Notebook: fitting a 63-residue minibinder to a response regulator receiver protein

The surface under the binder is a face of the response regulator receiver protein from Methylovorus (the sequence may be one domain of it), built from two helices and the loops beside them. It mixes greasy leucines with a row of acidic glutamates. Each effect reported here rests on an interface score from a structure prediction model; the structures are computed too, and nothing is measured.

Target: MKKSILIVEDYPEAGATFKELLELLGHEVEWVVNGQSAMQKLNDGAFDLVFMDLNLPDMHGLVLLKQVQDKRLGPNTRFIAVSGHSAKDAAAVEATKVFDHYLEKPIDLAVLNRILSSTA

Starting binder: MSERLDRLMDRVERRVAARRAAGESLDAIDASGKDGASLVAYWRRRGLTREEARREIEEMARQ

Folding the sequences together gives this model.
Amino acid sequence: MKKSILIVEDYPEAGATFKELLELLGHEVEWVVNGQSAMQKLNDGAFDLVFMDLNLPDMHGLVLLKQVQDKRLGPNTRFIAVSGHSAKDAAAVEATKVFDHYLEKPIDLAVLNRILSSTA
Amino acid sequence: MSERLDRLMDRVERRVAARRAAGESLDAIDASGKDGASLVAYWRRRGLTREEARREIEEMARQ
């Protein structure tokens, strides 16, 4: 089922490739490179899913999620943390508690498919 | 979709090749997750051929 997706990823090659993959899978995708741009997009529009890299150039992804929650943006949006840390690592513990899903890098297509196939 | 997917896979493989030519190991490219190279690293680590990986992505698109 087609979803509206926001990618928050600061590396151009990673963002462009992930966007194109999700578009090939039939989704409507926007991509921004930092937390401030993500806030603007979430203020301006609605998304079904947000894939949010935890390491962004202007703020940590946990800080971004906190700001989104404080402004009550995306009330029907699922937020997915994207990180190079295993979900089992101590560094990931808080993210696994507050994000709807945690997606490890490198991206496992089976995990991604489960996230994309889930209903809200 | 088949042609777009081929172009995506070609672009990813070229990026991996360029990073390897610059001295990065495949493991380091995989762990970075900072470009599209992780798609190639993923299917290589899972033992998939390019054709098998294409088939998986095409199946996901039909869902």

On the target, one helix offers Glu13, Thr17, Glu20, Leu21, Glu23, Leu24 and Leu25; another offers Leu109 and Asn113; the loops add Tyr11, Pro106 and Asp108. In the starting model, binder helix 1 lies along the glutamate-bearing helix, while its later loop and helices 3 and 4 reach the rest. The starting design is the first current lead.

The first candidate carries p.Leu5Met. Leu5 sits on binder helix 1 and packs against target Leu24. Summary line: p.Leu5Met and binding to the target. Predicted direction: downward. The lead stays as it is. The model finds no settled position for Met5, so the contact with Leu24 is no longer dependable. A likely reason is that methionine, also greasy but more flexible, is harder to hold in place here.

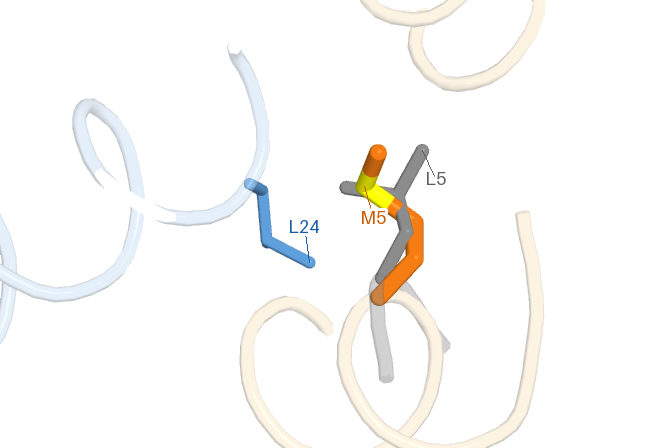
Close-up of p.Leu5Met near target Leu24, with the old side chain gray, the new one orange and the target blue. Throughout, dashed lines are the polar contacts of just the one model drawn; a bond that most other predictions lack is treated as absent in the text.

The second candidate carries p.Gly36Leu, in the loop before binder helix 3. Gly36 makes only slight contact with target Glu13, Ala14 and Thr17. The p.Gly36Leu variant: no gain, no loss in predicted binding, and the lead is unchanged. Leu36 now rests against target Thr17. The added greasy contact is probably too small a benefit to matter on its own.

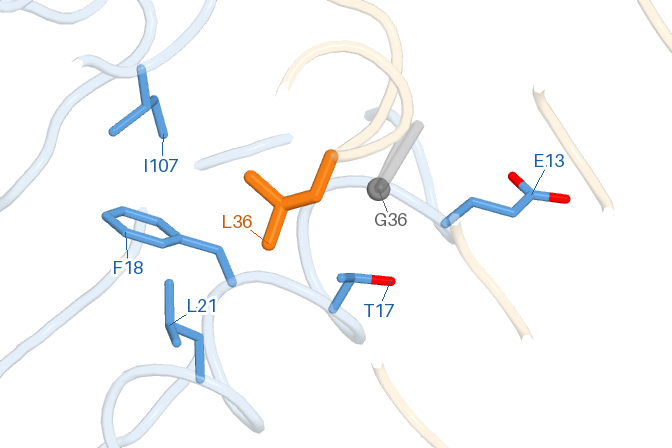
Close-up of p.Gly36Leu with target Glu13, Thr17, Phe18, Leu21 and Ile107.

Next comes p.Arg11Asn + p.Asp30Phe. Arg11, on binder helix 1, forms a salt bridge with target Glu20; Asp30, on helix 2, packs on target Pro106. According to the prediction, this variant binds the target no differently from the current lead, which stays. Asn11 has no lasting contact with the target, and Phe30 only grazes Pro106. Both old contacts fade without a visible cost, and the pair cannot show whether one change offsets the other.

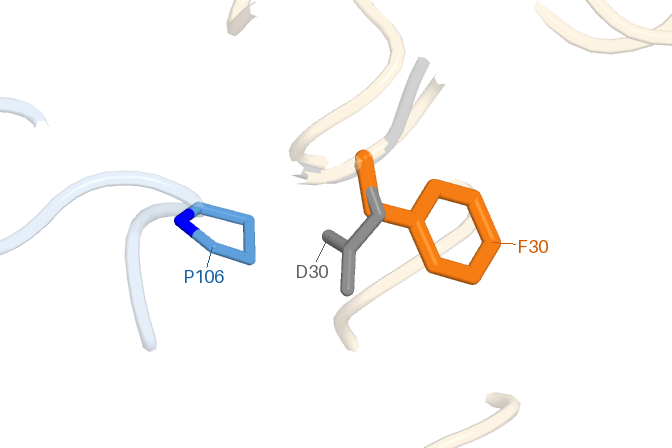
Close-up of p.Asp30Phe beside target Pro106.

This candidate pairs p.Arg4Leu + p.Leu5Met, neighbors on binder helix 1. Arg4 forms a salt bridge with target Glu23 and also lies against Leu24, which Leu5 touches as well. Looking at p.Arg4Leu + p.Leu5Met today. Predicted call: reduces binding, by a wide margin. The lead stays. Neither new side chain takes a reliable position. Since p.Leu5Met alone costs less against the same lead, losing the positive charge opposite Glu23 probably adds to the damage.

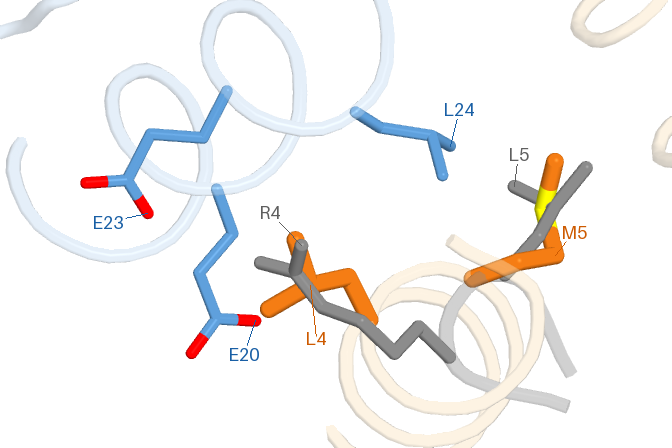
Close-up of p.Arg4Leu and p.Leu5Met near target Glu20, Glu23 and Leu24.

The loop returns with p.Gly36Ser + p.Ser38Asn. Gly36 makes slight contact with target Glu13, Ala14 and Thr17, and Ser38 packs on Pro106. If the binder takes on both changes, its engagement with the target will likely be enhanced, and strongly. This becomes the current lead. Ser36 hydrogen-bonds to target Glu9, packs on Lys105 and Ile107, and shares a backbone-to-backbone hydrogen bond with Ile107. Asn38 only skims Pro106. Elsewhere, binder Arg15 gains a hydrogen bond to Thr17, Asp35 meets Tyr11 and Ala37 meets Ala14, while Asp30 leaves Pro106 and Leu39 leaves Leu21. The new polar contacts may help, but the two changes cannot be credited separately.

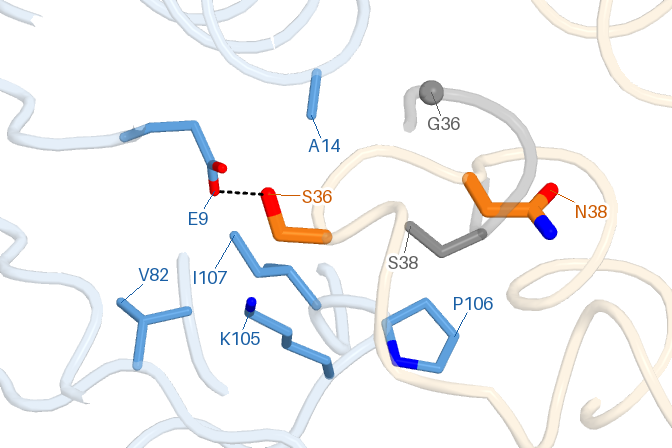
Close-up of p.Gly36Ser and p.Ser38Asn, the old binder laid onto the new pose, with target Glu9, Ala14, Val82, Lys105, Pro106 and Ile107.

Now p.Gly33Thr + p.Ser36Gly, which returns position 36 to its original glycine. Gly33 makes a hydrogen bond to target Lys105 through its backbone; Ser36 has the contacts just described. Summary line: p.Gly33Thr + p.Ser36Gly and binding to the target. Predicted direction: upward, by a clear step. The pair is carried forward. Thr33 keeps the backbone bond to Lys105 and adds packing on Gly84. Gly36 gives up the side-chain contacts but keeps the backbone pairing with Ile107. The extra contact from Thr33 may outweigh what Ser36 gives up, though the pair does not prove it.

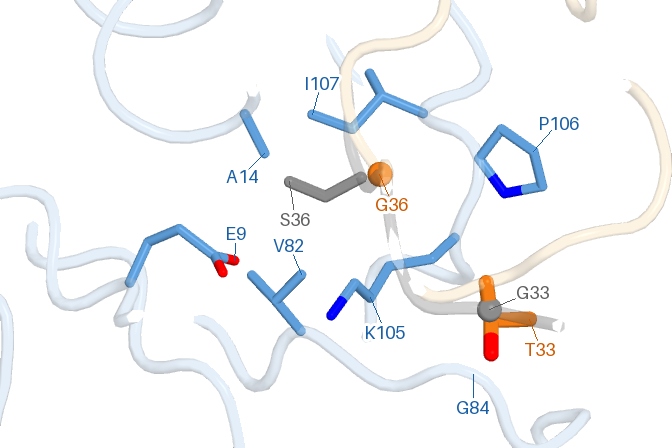
Close-up of p.Gly33Thr and p.Ser36Gly with target Glu9, Ala14, Val82, Gly84, Lys105, Pro106 and Ile107.

Back on binder helix 1, a candidate carries p.Arg4Gly + p.Leu8Phe. In this lead Arg4 forms salt bridges with target Glu20 and Glu23 and lies on Leu24; Leu8 packs among Thr17, Glu20, Leu21 and Leu24. The p.Arg4Gly + p.Leu8Phe variant: a drop, predicted to bind the target far worse. The lead holds. Phe8 still meets all four of its target neighbors, but Gly4 hardly reaches Leu24, and binder Leu5 loses Leu24 as well. Glycine has no side chain to answer the glutamates, a likely part of the loss; the share due to Phe8 is unknown.

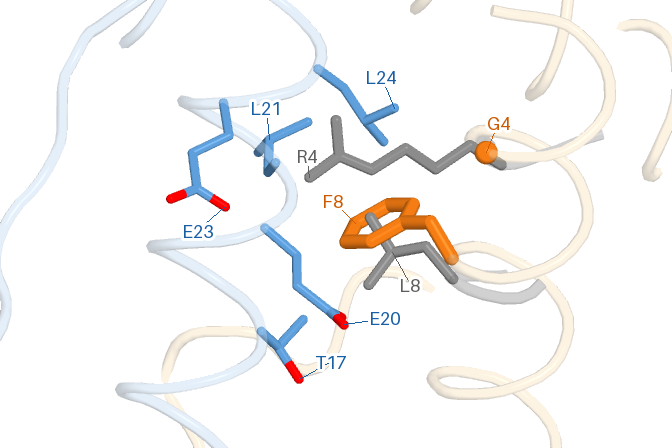
Close-up of p.Arg4Gly and p.Leu8Phe with target Thr17, Glu20, Leu21, Glu23 and Leu24.

Another helix 1 pair follows, p.Leu8Met + p.Arg15Ile. Leu8 packs on the same four target residues, while Arg15 packs on and forms a salt bridge with Glu13 and hydrogen-bonds to Thr17. According to the prediction, this variant binds the target far worse than the current lead, which remains. Met8 retains all four contacts. Ile15 still touches Glu13 but, being uncharged and nonpolar, cannot replace the salt bridge or the hydrogen bond. That is a plausible cause, not an isolated one.

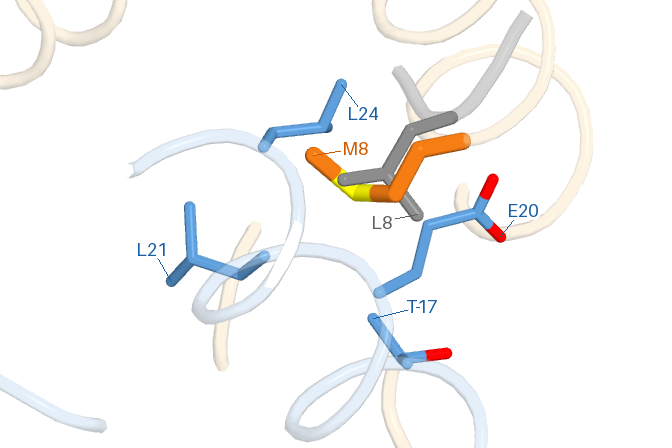
Close-up of p.Leu8Met with target Thr17, Glu20, Leu21 and Leu24.

The pair p.Arg4Glu + p.Arg11Ile changes two arginines on binder helix 1. Arg4 bridges target Glu20 and Glu23 and touches Leu24; Arg11 bridges Glu20. Looking at p.Arg4Glu + p.Arg11Ile today. Predicted call: reduces binding, heavily. The lead stays. Neither new side chain is placed with any certainty. Glu4 puts negative charge near target glutamates, where repulsion is likely, and Ile11 has no charge to offer Glu20.

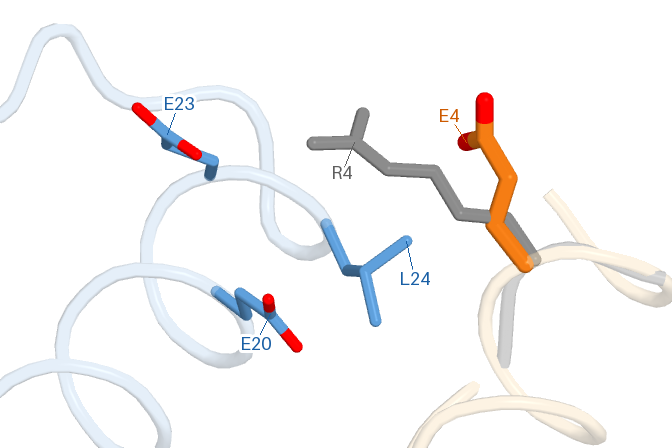
Close-up of p.Arg4Glu near target Glu20, Glu23 and Leu24.

Now p.Leu5Phe by itself. Leu5 packs on target Leu24. If the binder takes on p.Leu5Phe, its engagement with the target will likely be badly impaired. The lead is kept. Phe5 still packs on Leu24, but binder Leu8 loses Leu21, Thr33 loses Gly84 and Asp35 loses Tyr11. The larger aromatic ring may fit poorly enough to disturb its surroundings.

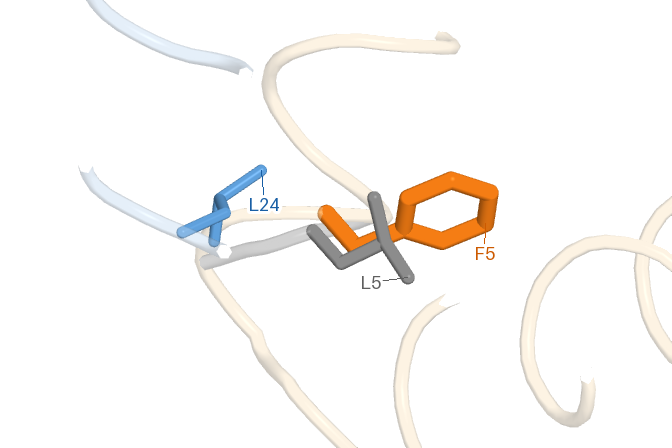
Close-up of p.Leu5Phe at target Leu24.

The same change appears in p.Leu5Phe + p.Ala37Asn. Leu5 touches target Leu24, and loop residue Ala37 packs among Ala14, Thr17 and Phe18. Summary line: p.Leu5Phe + p.Ala37Asn and binding to the target. Predicted direction: sharply downward. The lead does not change. Phe5 stays on Leu24; Asn37 moves its contact to Ile107, and Gly36 loses its backbone bond there. Because p.Leu5Phe alone already costs a great deal, the effect of Asn37 cannot be read.

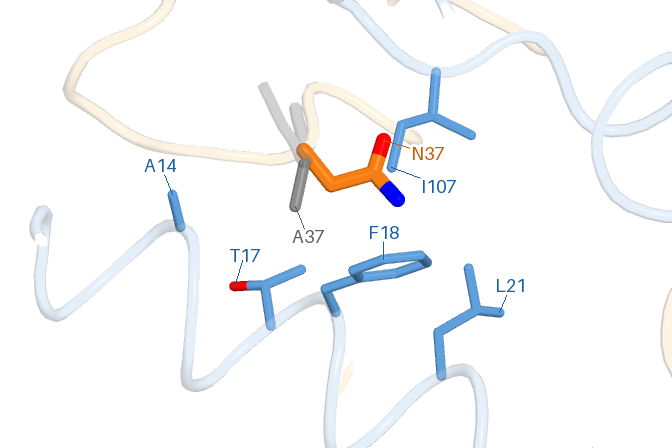
Close-up of p.Ala37Asn with target Ala14, Thr17, Phe18, Leu21 and Ile107.

Position 30 on binder helix 2 comes up alone, as p.Asp30Phe. In this lead Asp30 only grazes target Pro106. The p.Asp30Phe variant: a drop, predicted to bind the target far worse. The lead stays. Phe30 also just grazes Pro106, while Thr33 loses Gly84 and Gly36 loses its backbone bond to Ile107. A large aromatic side chain with little to pack against may unsettle the nearby loop.

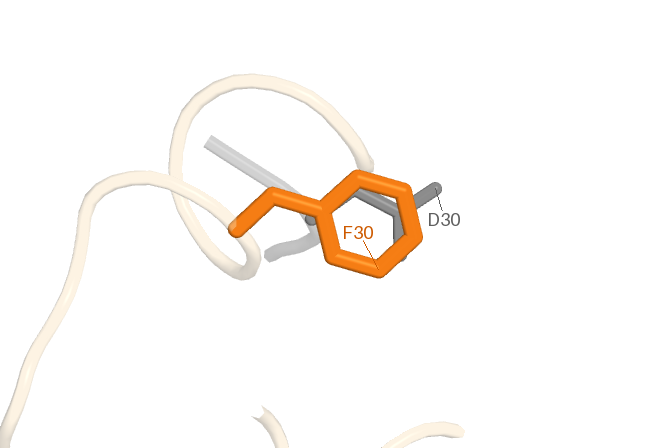
Close-up of p.Asp30Phe, with no target residue near enough to be drawn.

The next pair is p.Leu5Phe + p.Arg15Lys. Leu5 packs on target Leu24; Arg15 contacts Glu13 through packing and a salt bridge, and hydrogen-bonds to Thr17. According to the prediction, this variant binds the target far worse than the current lead, which is retained. The whole pose shifts. Lys15 keeps its charge and its salt bridge with Glu13 but not the hydrogen bond to Thr17. Phe5 is costly alone, so the lysine cannot be judged separately.

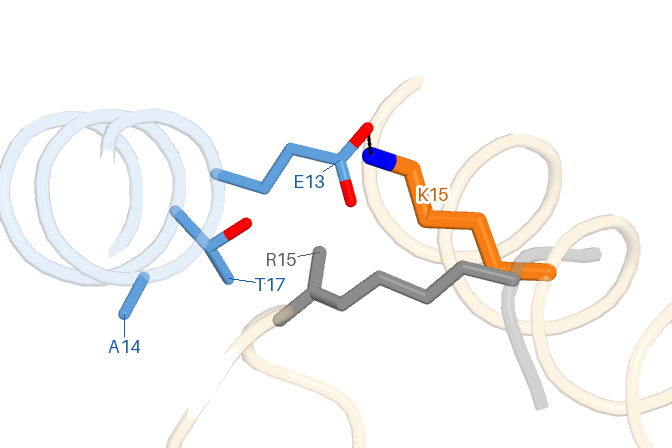
Close-up of p.Arg15Lys with target Glu13, Ala14 and Thr17.

This candidate carries p.Lys34Gln + p.Leu39Ile. Loop residue Lys34 packs on target Tyr11, and Leu39, on binder helix 3, lightly touches Thr17, Leu21 and Leu109. Looking at p.Lys34Gln + p.Leu39Ile today. Predicted call: reduces binding by a large amount. The lead stands. Gln34 remains on Tyr11 and Ile39 packs on Thr17, though Asp35 loses Tyr11. These contacts do not explain so large a drop.

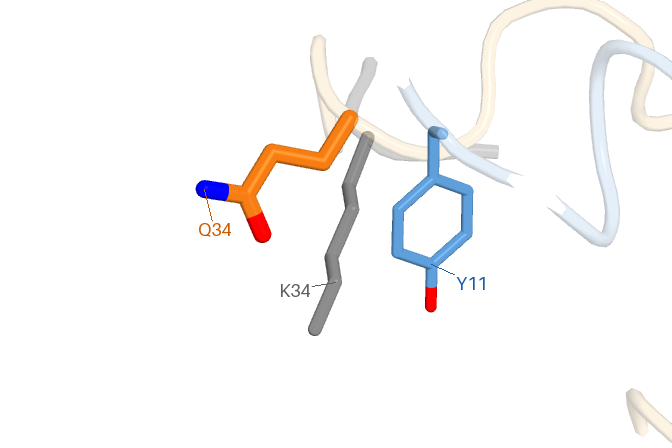
Close-up of p.Lys34Gln at target Tyr11.

Now p.Arg4Met + p.Leu39Thr. Arg4 bridges target Glu20 and Glu23 and lies on Leu24; Leu39 has the light contacts noted above. If the binder takes on both changes, its engagement with the target will likely be severely impaired. The lead remains. Neither Met4 nor Thr39 finds a dependable position. Methionine cannot supply arginine's charge, which probably matters, but the pair leaves the blame shared.

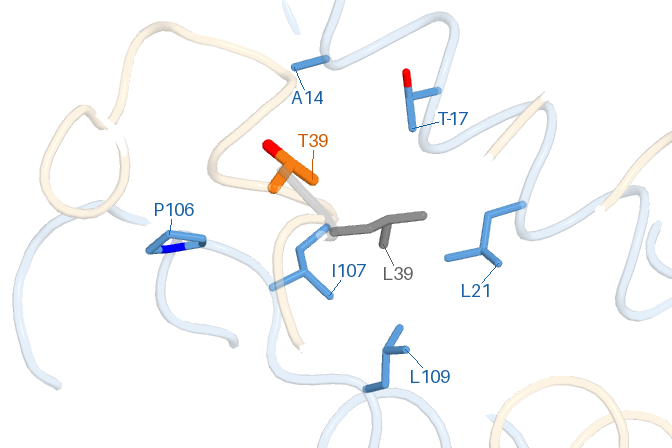
Close-up of p.Leu39Thr, the variant laid onto the earlier design's pose, with target Ala14, Thr17, Leu21, Pro106, Ile107 and Leu109.

Another pair is p.Leu5Thr + p.Ser32Leu. Leu5 packs on target Leu24, and loop residue Ser32 grazes Pro106. Summary line: p.Leu5Thr + p.Ser32Leu and binding to the target. Predicted direction: steeply downward. The lead is unchanged. Thr5 scarcely meets Leu24, Leu32 brushes Tyr11 instead, and Arg4 loses both salt bridges. Threonine is smaller and more polar than leucine, so it probably covers Leu24 poorly.

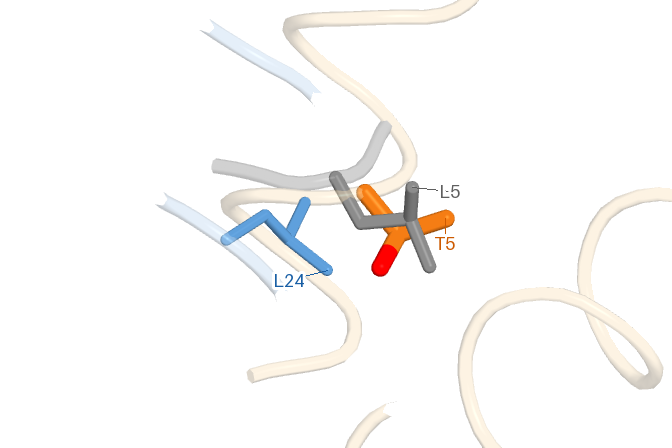
Close-up of p.Leu5Thr near target Leu24.

Position 30 returns with p.Asp30Thr alone. Asp30 still only grazes target Pro106. The p.Asp30Thr variant: a keeper, predicted to bind the target better by a clear step. It becomes the current lead. Thr30 has no steady contact with the target; meanwhile Arg45 packs on Pro106, Glu56 packs on Leu109, and Arg4 loses its salt bridge with Glu23. Removing a negative charge may suit this spot, but the contacts do not settle the reason.

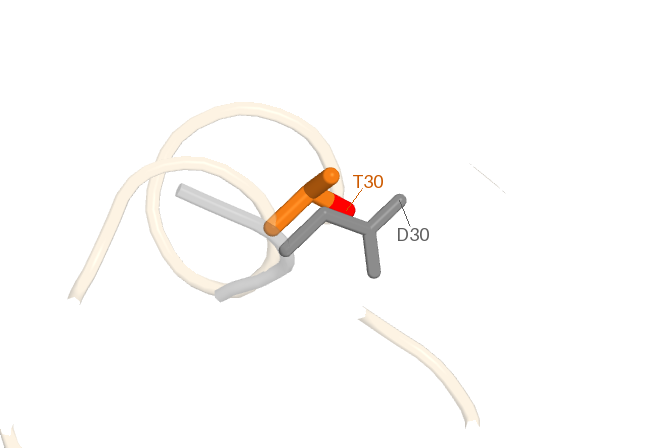
Close-up of p.Asp30Thr, with no target residue near enough to be drawn.

On this lead, p.Met1Tyr + p.Arg11Phe is tried. Met1 packs on target Leu24, and Arg11 forms a salt bridge with Glu20. According to the prediction, this variant binds the target far worse than the current lead. The lead is kept. Neither aromatic side chain settles into a trusted position. Phenylalanine cannot replace arginine's charge beside Glu20, a likely contributor, while the part played by Tyr1 stays open.

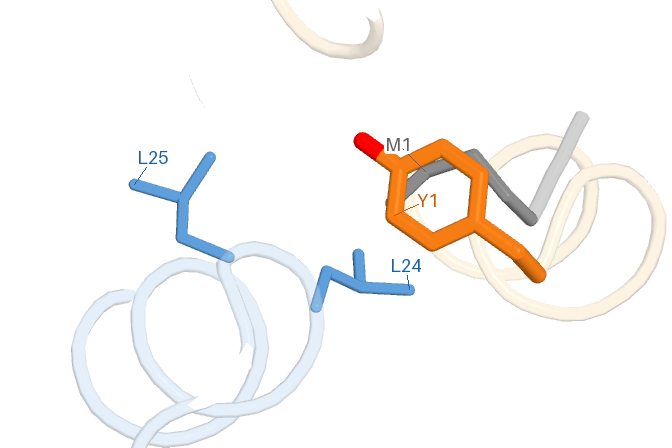
Close-up of p.Met1Tyr near target Leu24 and Leu25.

The best design overall is therefore the lead carrying p.Asp30Thr. It differs from the start by p.Asp30Thr, p.Gly33Thr and p.Ser38Asn, is predicted to bind far better, and has a confidently modelled interface.

Final binder: MSERLDRLMDRVERRVAARRAAGESLDAITASTKDGANLVAYWRRRGLTREEARREIEEMARQ

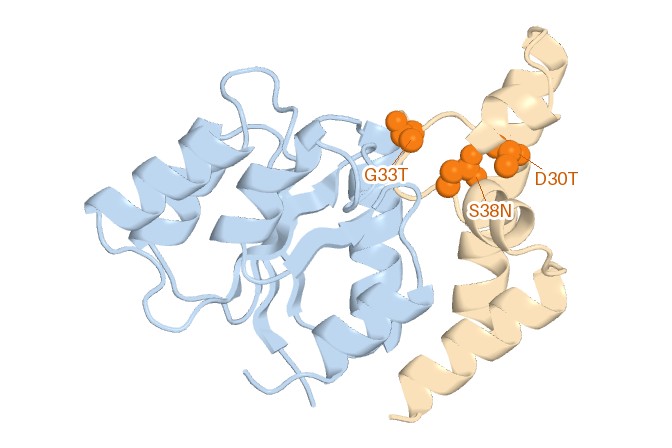
The whole final complex, with the target pale blue, the binder pale orange and the side chains that differ from the start shown as orange spheres.

What this target wants, as far as the predictions favor anything, is a greasy strip on binder helix 1 flanked by positive charge. Leucine at position 5 is the best-supported choice: methionine and phenylalanine each lose alone, and threonine loses in a pair. Leu8 covers Thr17, Glu20, Leu21 and Leu24, and Met1 also covers Leu24, but their replacements are tested only in pairs. Arginine is favored at 4, 11 and 15, facing the target's glutamates, with some doubt. Every replacement at 4 or 15 sits in a losing pair, while Asn11 is neutral in one pair. The final model also shows Arg4 resting on Leu24 without a salt bridge, so that bridge is not essential to a good prediction.

In the loop, the favored set is Thr33 on Gly84 and Lys105, Gly36 pairing through its backbone with Ile107, and Asn38, though these arrive in combinations. Small Ala37 and the Lys34 and Leu39 pair are best left alone until tested singly. At position 30, threonine is favored over aspartate; phenylalanine is harmful in the improved design, yet neutral alongside Asn11 in the original. The things to avoid are bulky or flexible substitutes at position 5, acidic side chains facing the glutamates, and the assumption that keeping a contact keeps the predicted binding: Phe5 still touches Leu24 and still loses.